Client: My target is the endoribonuclease YbeY from the Parcubacteria group: MPPFTLSTTIKNYPKQIPYETIKNDILGKRYSLSFTLVGKNRAQKINQTTRKKDYAPNVLSFPLDINCGEIVLCPEVARPEAKDFSLTKDGYIAFLFIHGLLHLKGYDHGDTMEKLERRYVSKYSLV

The starting design is a 68-residue minibinder: SAYEELLRAAIEFGSARLILAWYEAEEGDYDDEVLLSFAEQIREAKRRGEYRKGREILRAMREYFRNN

How does it sit?

Consultant: The structures here are computed, and each effect on binding is a prediction from the modelled interface, not a measurement.

The binder's second helix lies across the target, with Ala16 on target Phe62, and Ile19, Leu20 and Tyr23 along the target helix bearing Arg42, Lys45, Ile46 and Thr49. Binder Ser15 and the backbones of Ala16 and Arg17 hydrogen-bond to target Glu70. From the fourth helix, Tyr51, Arg52 and Arg55 reach target Met1.

Client: How does Gly14 to Met with Arg55 to Ser look for binding?

Consultant: Unremarkable, with predicted binding about unchanged. Binder Met14 rests against target Thr50 and Phe62, where glycine offers little, but Ser55 loses arginine's hydrogen bonds to target Ser32 and Ser34. Gain and loss may cancel. The starting design remains the parent sequence, the one each new variant builds on.

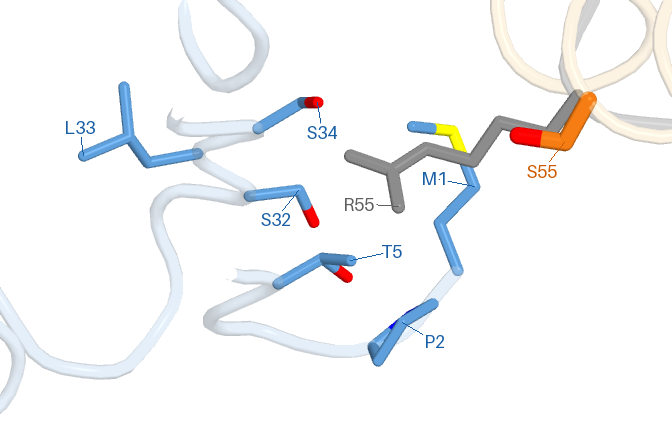
Binder Arg55 to Ser near target Met1, Ser32 and Ser34, with the old side chain gray, the new one orange and target residues blue. Each close-up shows one of several predicted models, with close polar atoms joined by dashes; only those that persist from model to model count as bonds in the text.

Client: Would you expect Ile11 to Lys with Leu20 to Lys to help the binder engage?

Consultant: No, it should greatly hinder engagement, and no reliable pose emerges. In the parent sequence, Ile11 touches target Thr49, and Leu20 lies against target Arg42 and Ile46. Lysines probably bring charge where nonpolar packing is needed.

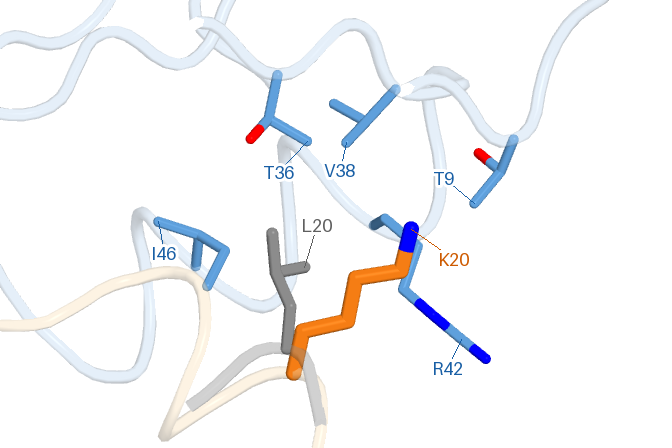
Binder Leu20 to Lys, overlaid on the parent's pose, near target Val38, Arg42 and Ile46.

Client: How does Tyr51 to Asp with Arg55 to Lys alter the interaction?

Consultant: The predicted interaction is greatly diminished, leaving the binder's placement uncertain. Aspartate probably cannot replace the ring's packing against target Met1, Asp65 and Cys68, and lysine may not reproduce arginine's hydrogen bonds.

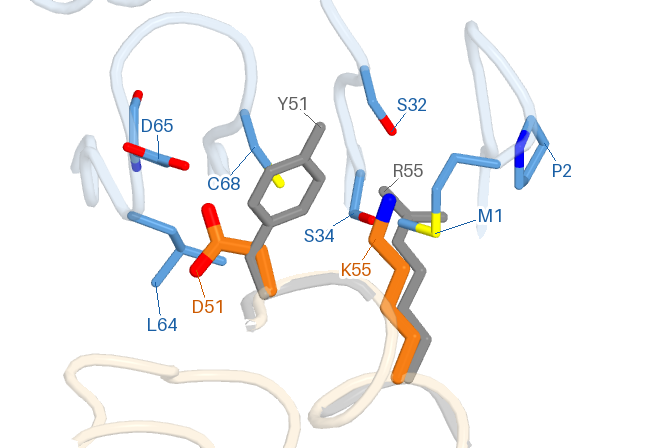
Binder Tyr51 to Asp and Arg55 to Lys, overlaid on the parent's pose, near target Met1, Ser34 and Asp65.

Client: How does Arg17 to Gln with Arg52 to Glu look?

Consultant: Promising: predicted binding improves. Binder Gln17 stays against target Glu70, losing a backbone hydrogen bond there but gaining a bond to target Thr36. Glu52 touches target Met1 as arginine does. Neither can be credited alone, and both enter the parent sequence.

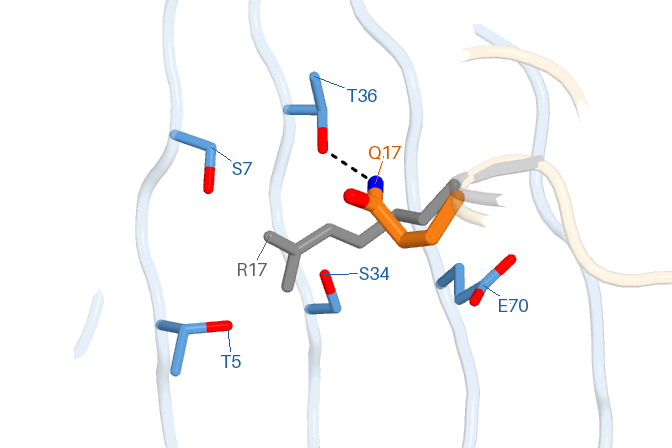
Binder Arg17 to Gln near target Thr36 and Glu70.

Client: Should Tyr23 to Phe with Gly49 to Leu help?

Consultant: No, it should hinder engagement. Binder Phe23 keeps a ring against target Lys45 but lacks the hydroxyl to bond with target Thr49. That loss is the likelier cause, since binder position 49 makes no lasting contact either way.

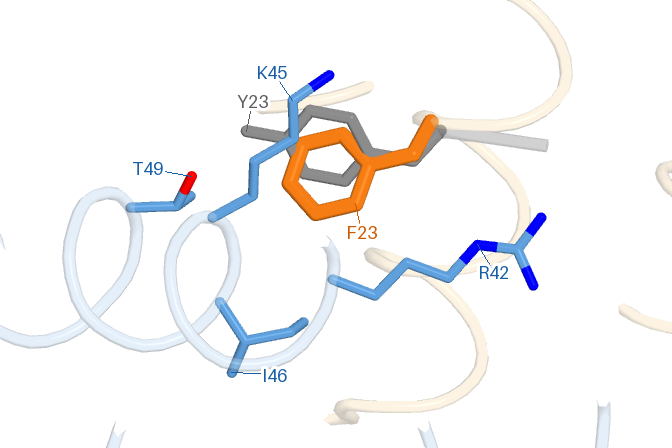
Binder Tyr23 to Phe near target Lys45 and Thr49.

Client: What does Gln17 to Ala with Tyr23 to Asn do to the interaction?

Consultant: It is predicted to be much diminished. Binder Ala17 loses the bond to target Thr36 and only grazes Glu70. Asn23 bonds to target Lys45 but gives up Arg42 and Thr49. Both replacements may simply be too short.

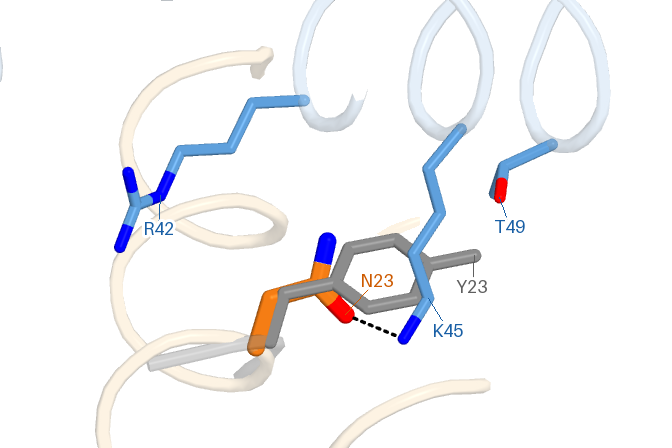
Binder Tyr23 to Asn near target Arg42, Lys45 and Thr49.

Client: How does Leu20 to Val with Glu52 to Val look?

Consultant: Very poor; predicted binding deteriorates sharply, with no dependable pose. Binder Leu20 spans target Val38, Arg42 and Ile46. Valine is shorter and less suited to helices, which could matter at either position.

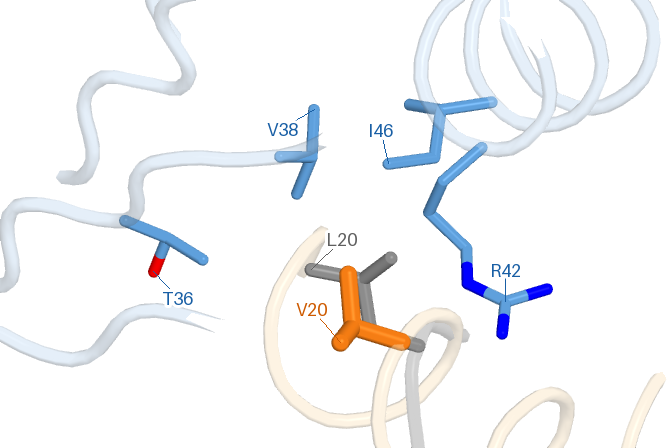
Binder Leu20 to Val near target Val38, Arg42 and Ile46.

Client: Would you expect Tyr51 to Arg with Arg55 to Ala to help?

Consultant: No, weaker engagement is expected. Binder Arg51 touches target Asp65 but abandons tyrosine's packing against target Leu64 and Cys68, while Ala55 loses target Met1. Reduced nonpolar contact is a plausible reason.

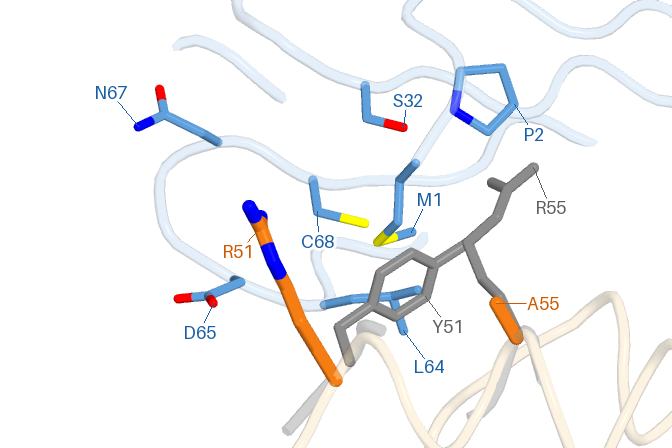
Binder Tyr51 to Arg and Arg55 to Ala near target Met1, Leu64, Asp65 and Cys68.

Client: How does Tyr23 to Glu with Tyr51 to Arg alter the interaction?

Consultant: The modelled interaction is severely diminished, and the binder has no clear placement. Removing both rings probably weakens separate footholds, one on target Arg42, Lys45 and Thr49, the other on target Leu64 and Cys68.

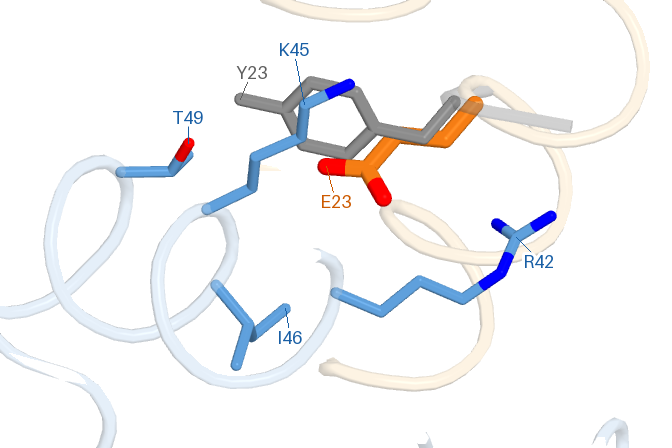
Binder Tyr23 to Glu near target Arg42, Lys45 and Thr49.

Client: How does Glu52 to Asp with Gly54 to Arg look?

Consultant: Promising: computed binding improves. Where glycine makes no lasting contact, binder Arg54 forms a salt bridge with target Glu70, bonds to Ser34 and lies against Leu64. Asp52 merely keeps touching target Met1, so arginine is the likelier contributor, though it is not tested alone. Both join the parent sequence.

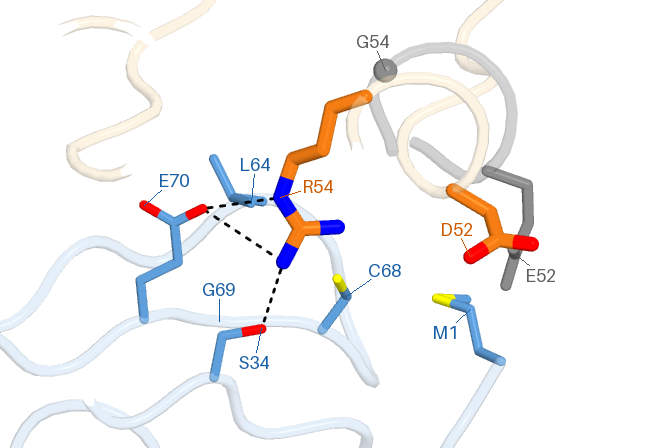
Binder Gly54 to Arg and Glu52 to Asp near target Met1, Ser34, Leu64 and Glu70.

Client: Should Glu12 to Asp with Asp52 to Glu help?

Consultant: Yes, it is predicted to help. Binder Glu52 trades contact with target Met1 for a hydrogen bond to target Ser32, perhaps through its longer reach. Arg54 also gains packing against target Glu70, and Arg55 bonds to the backbone of target Pro2. Binder position 12 has no lasting contact to explain any effect. Both substitutions are carried forward.

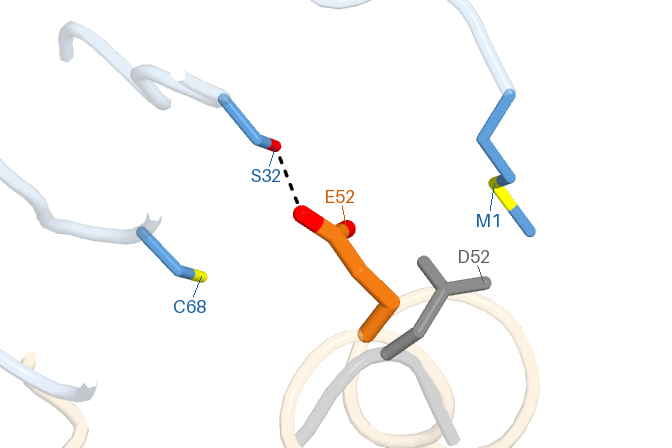
Binder Asp52 to Glu near target Met1 and Ser32.

Client: How does Ala16 to Val with Arg55 to Gln change the interaction?

Consultant: It is greatly diminished in the prediction. Binder Val16 adds contacts with target Ile46 and Val72, yet Ile19 loses target Ile46, suggesting that the extra bulk shifts the helix. Gln55 exchanges target Met1 and Pro2 for a bond to Ser34.

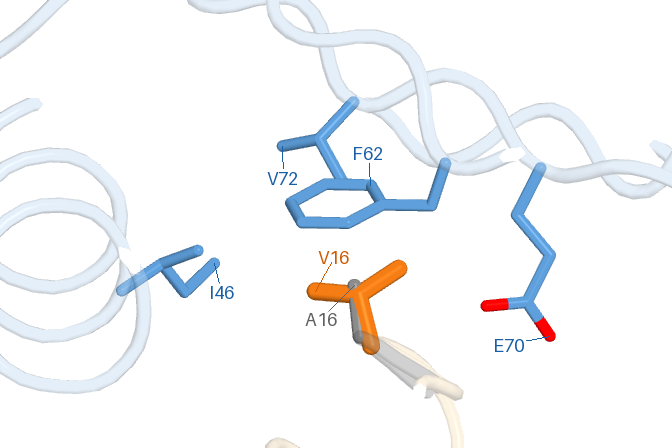
Binder Ala16 to Val near target Ile46, Phe62, Glu70 and Val72.

Client: How does Gln17 to Trp with Gly49 to Lys look?

Consultant: Poor; predicted binding deteriorates. Binder Trp17 lies against target Thr5 and Ser34 but loses glutamine's hydrogen bond to that serine, and Arg54 stops packing against target Glu70. The ring may crowd this polar patch. Binder Lys49 finds no stable partner.

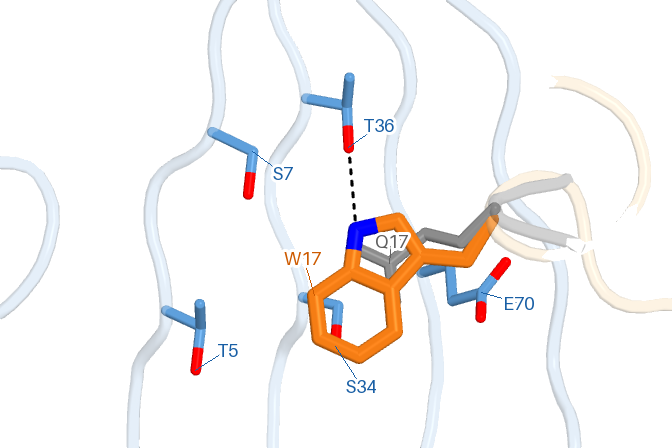
Binder Gln17 to Trp near target Thr5, Ser34 and Glu70.

Client: Would you expect Phe13 to Tyr with Ala16 to Pro to help?

Consultant: No, it should hinder engagement severely. Binder Tyr13 keeps the contact with target Leu64, but Pro16 has no amide hydrogen and loses the backbone bond to target Glu70, the likelier problem. Glu52 also loses its bond to target Ser32.

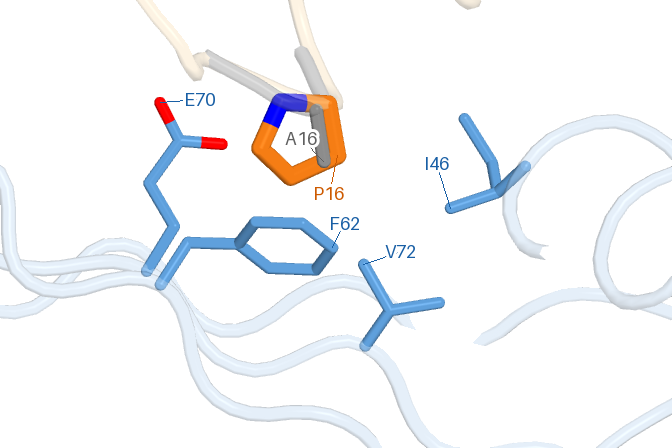
Binder Ala16 to Pro near target Phe62 and Glu70.

Client: What does Gly14 to Phe with Gln17 to Leu do to the interaction?

Consultant: The computed interaction is much diminished, without a trustworthy pose. Leucine's side chain cannot hydrogen-bond to target Ser34, and phenylalanine may strain the binder loop beside target Phe62 and Leu64.

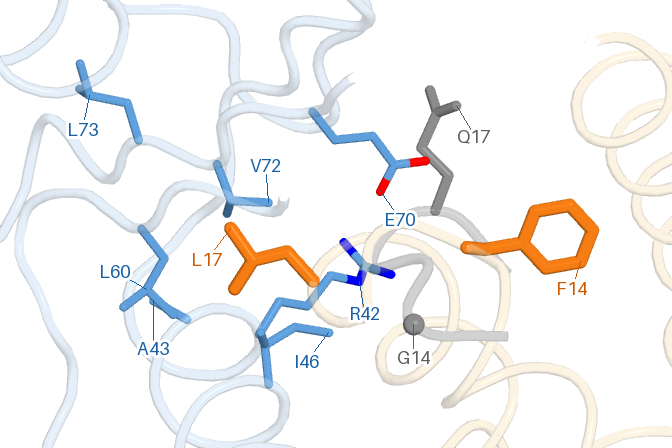
Binder Gln17 to Leu and Gly14 to Phe, overlaid on the parent's pose, with target Ile46, Glu70 and Val72.

Client: How does Tyr23 to Leu with Glu52 to Leu look?

Consultant: Poor; modelled binding weakens. Binder Leu23 still touches target Lys45 and Leu52 meets target Met1, but the hydrogen bonds to target Thr49 and Ser32 disappear. Packing alone apparently does not compensate.

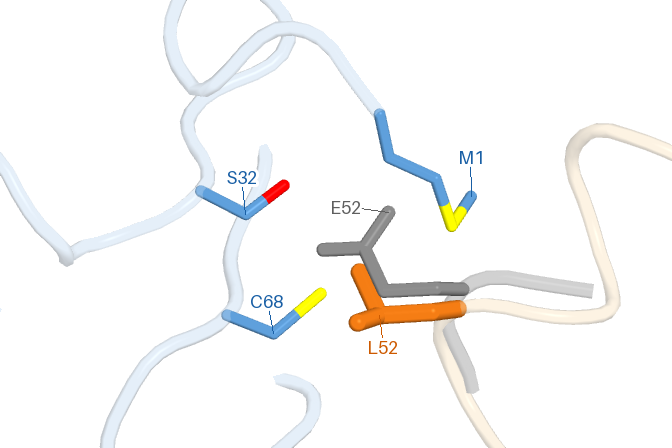
Binder Glu52 to Leu near target Met1 and Ser32.

Client: Should Gln17 to Asp with Leu20 to Asp help?

Consultant: No, far weaker engagement is expected, and the pose is unresolved. Binder Asp17 may repel target Glu70, while Asp20 would put charge where leucine covers target Val38 and Ile46.

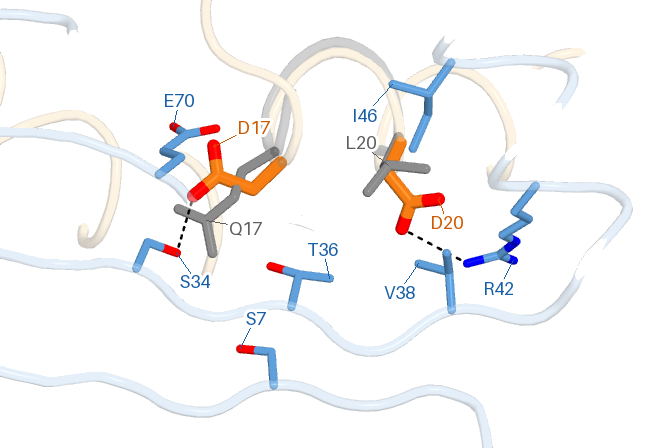
Binder Gln17 to Asp and Leu20 to Asp with target Val38, Ile46 and Glu70.

Client: How does Arg55 to Glu with Arg66 to Glu alter the interaction?

Consultant: The predicted interaction is diminished. Binder Glu55 touches target Pro2 but cannot donate arginine's hydrogen bond, and Glu52 loses its bond to target Ser32. These losses may explain it, as binder position 66 stays off the interface.

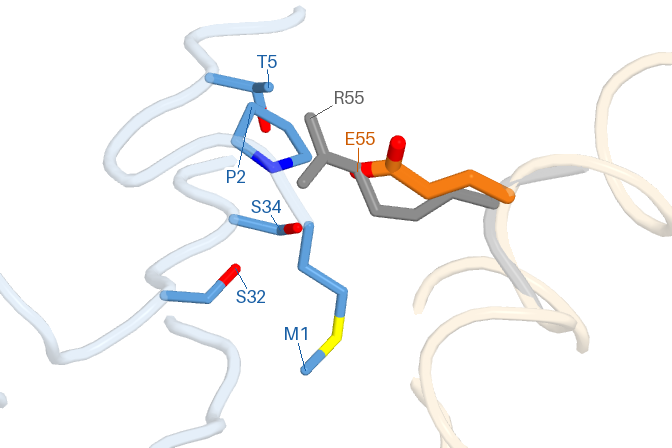
Binder Arg55 to Glu near target Met1, Pro2 and Ser32.

Client: Which design comes out best?

Consultant: The one carrying Glu12 to Asp, Arg17 to Gln, Arg52 to Glu and Gly54 to Arg, which has a confidently modelled interface and is predicted to bind far better than the start: SAYEELLRAAIDFGSAQLILAWYEAEEGDYDDEVLLSFAEQIREAKRRGEYEKRREILRAMREYFRNN

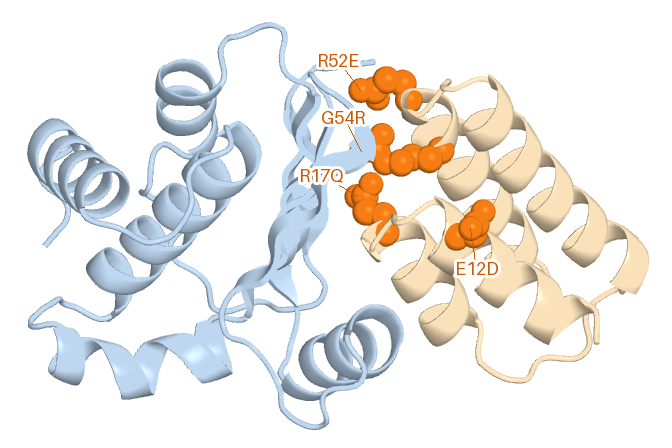
The final complex, with the target pale blue, the binder pale orange and side chains that differ from the start as orange spheres.

Client: What does this target want from a binder?

Consultant: The predictions favor a nonpolar core edged with hydrogen bonds, though paired substitutions leave individual roles inferred. On the binder's second helix, they favor a small Ala16 against target Phe62, with its backbone free to bond to target Glu70. Ile19 and Leu20 supply aliphatic cover for target Ile46, and Tyr23 offers a ring to target Lys45 and a hydroxyl to target Thr49.

Around target Ser34 and Glu70, they favor a neutral, polar Gln17 and a long, positive Arg54. Nearby, aromatic Tyr51 covers target Leu64, Glu52 reaches target Ser32, and Arg55 holds target Met1 and Pro2, although serine there is tolerated alongside Met14 in the starting design.

On the binder, the predictions argue against bulk or proline at 16, charge or a shorter side chain at 20, nonpolar or acidic residues at 17, and replacing Tyr23 or Tyr51.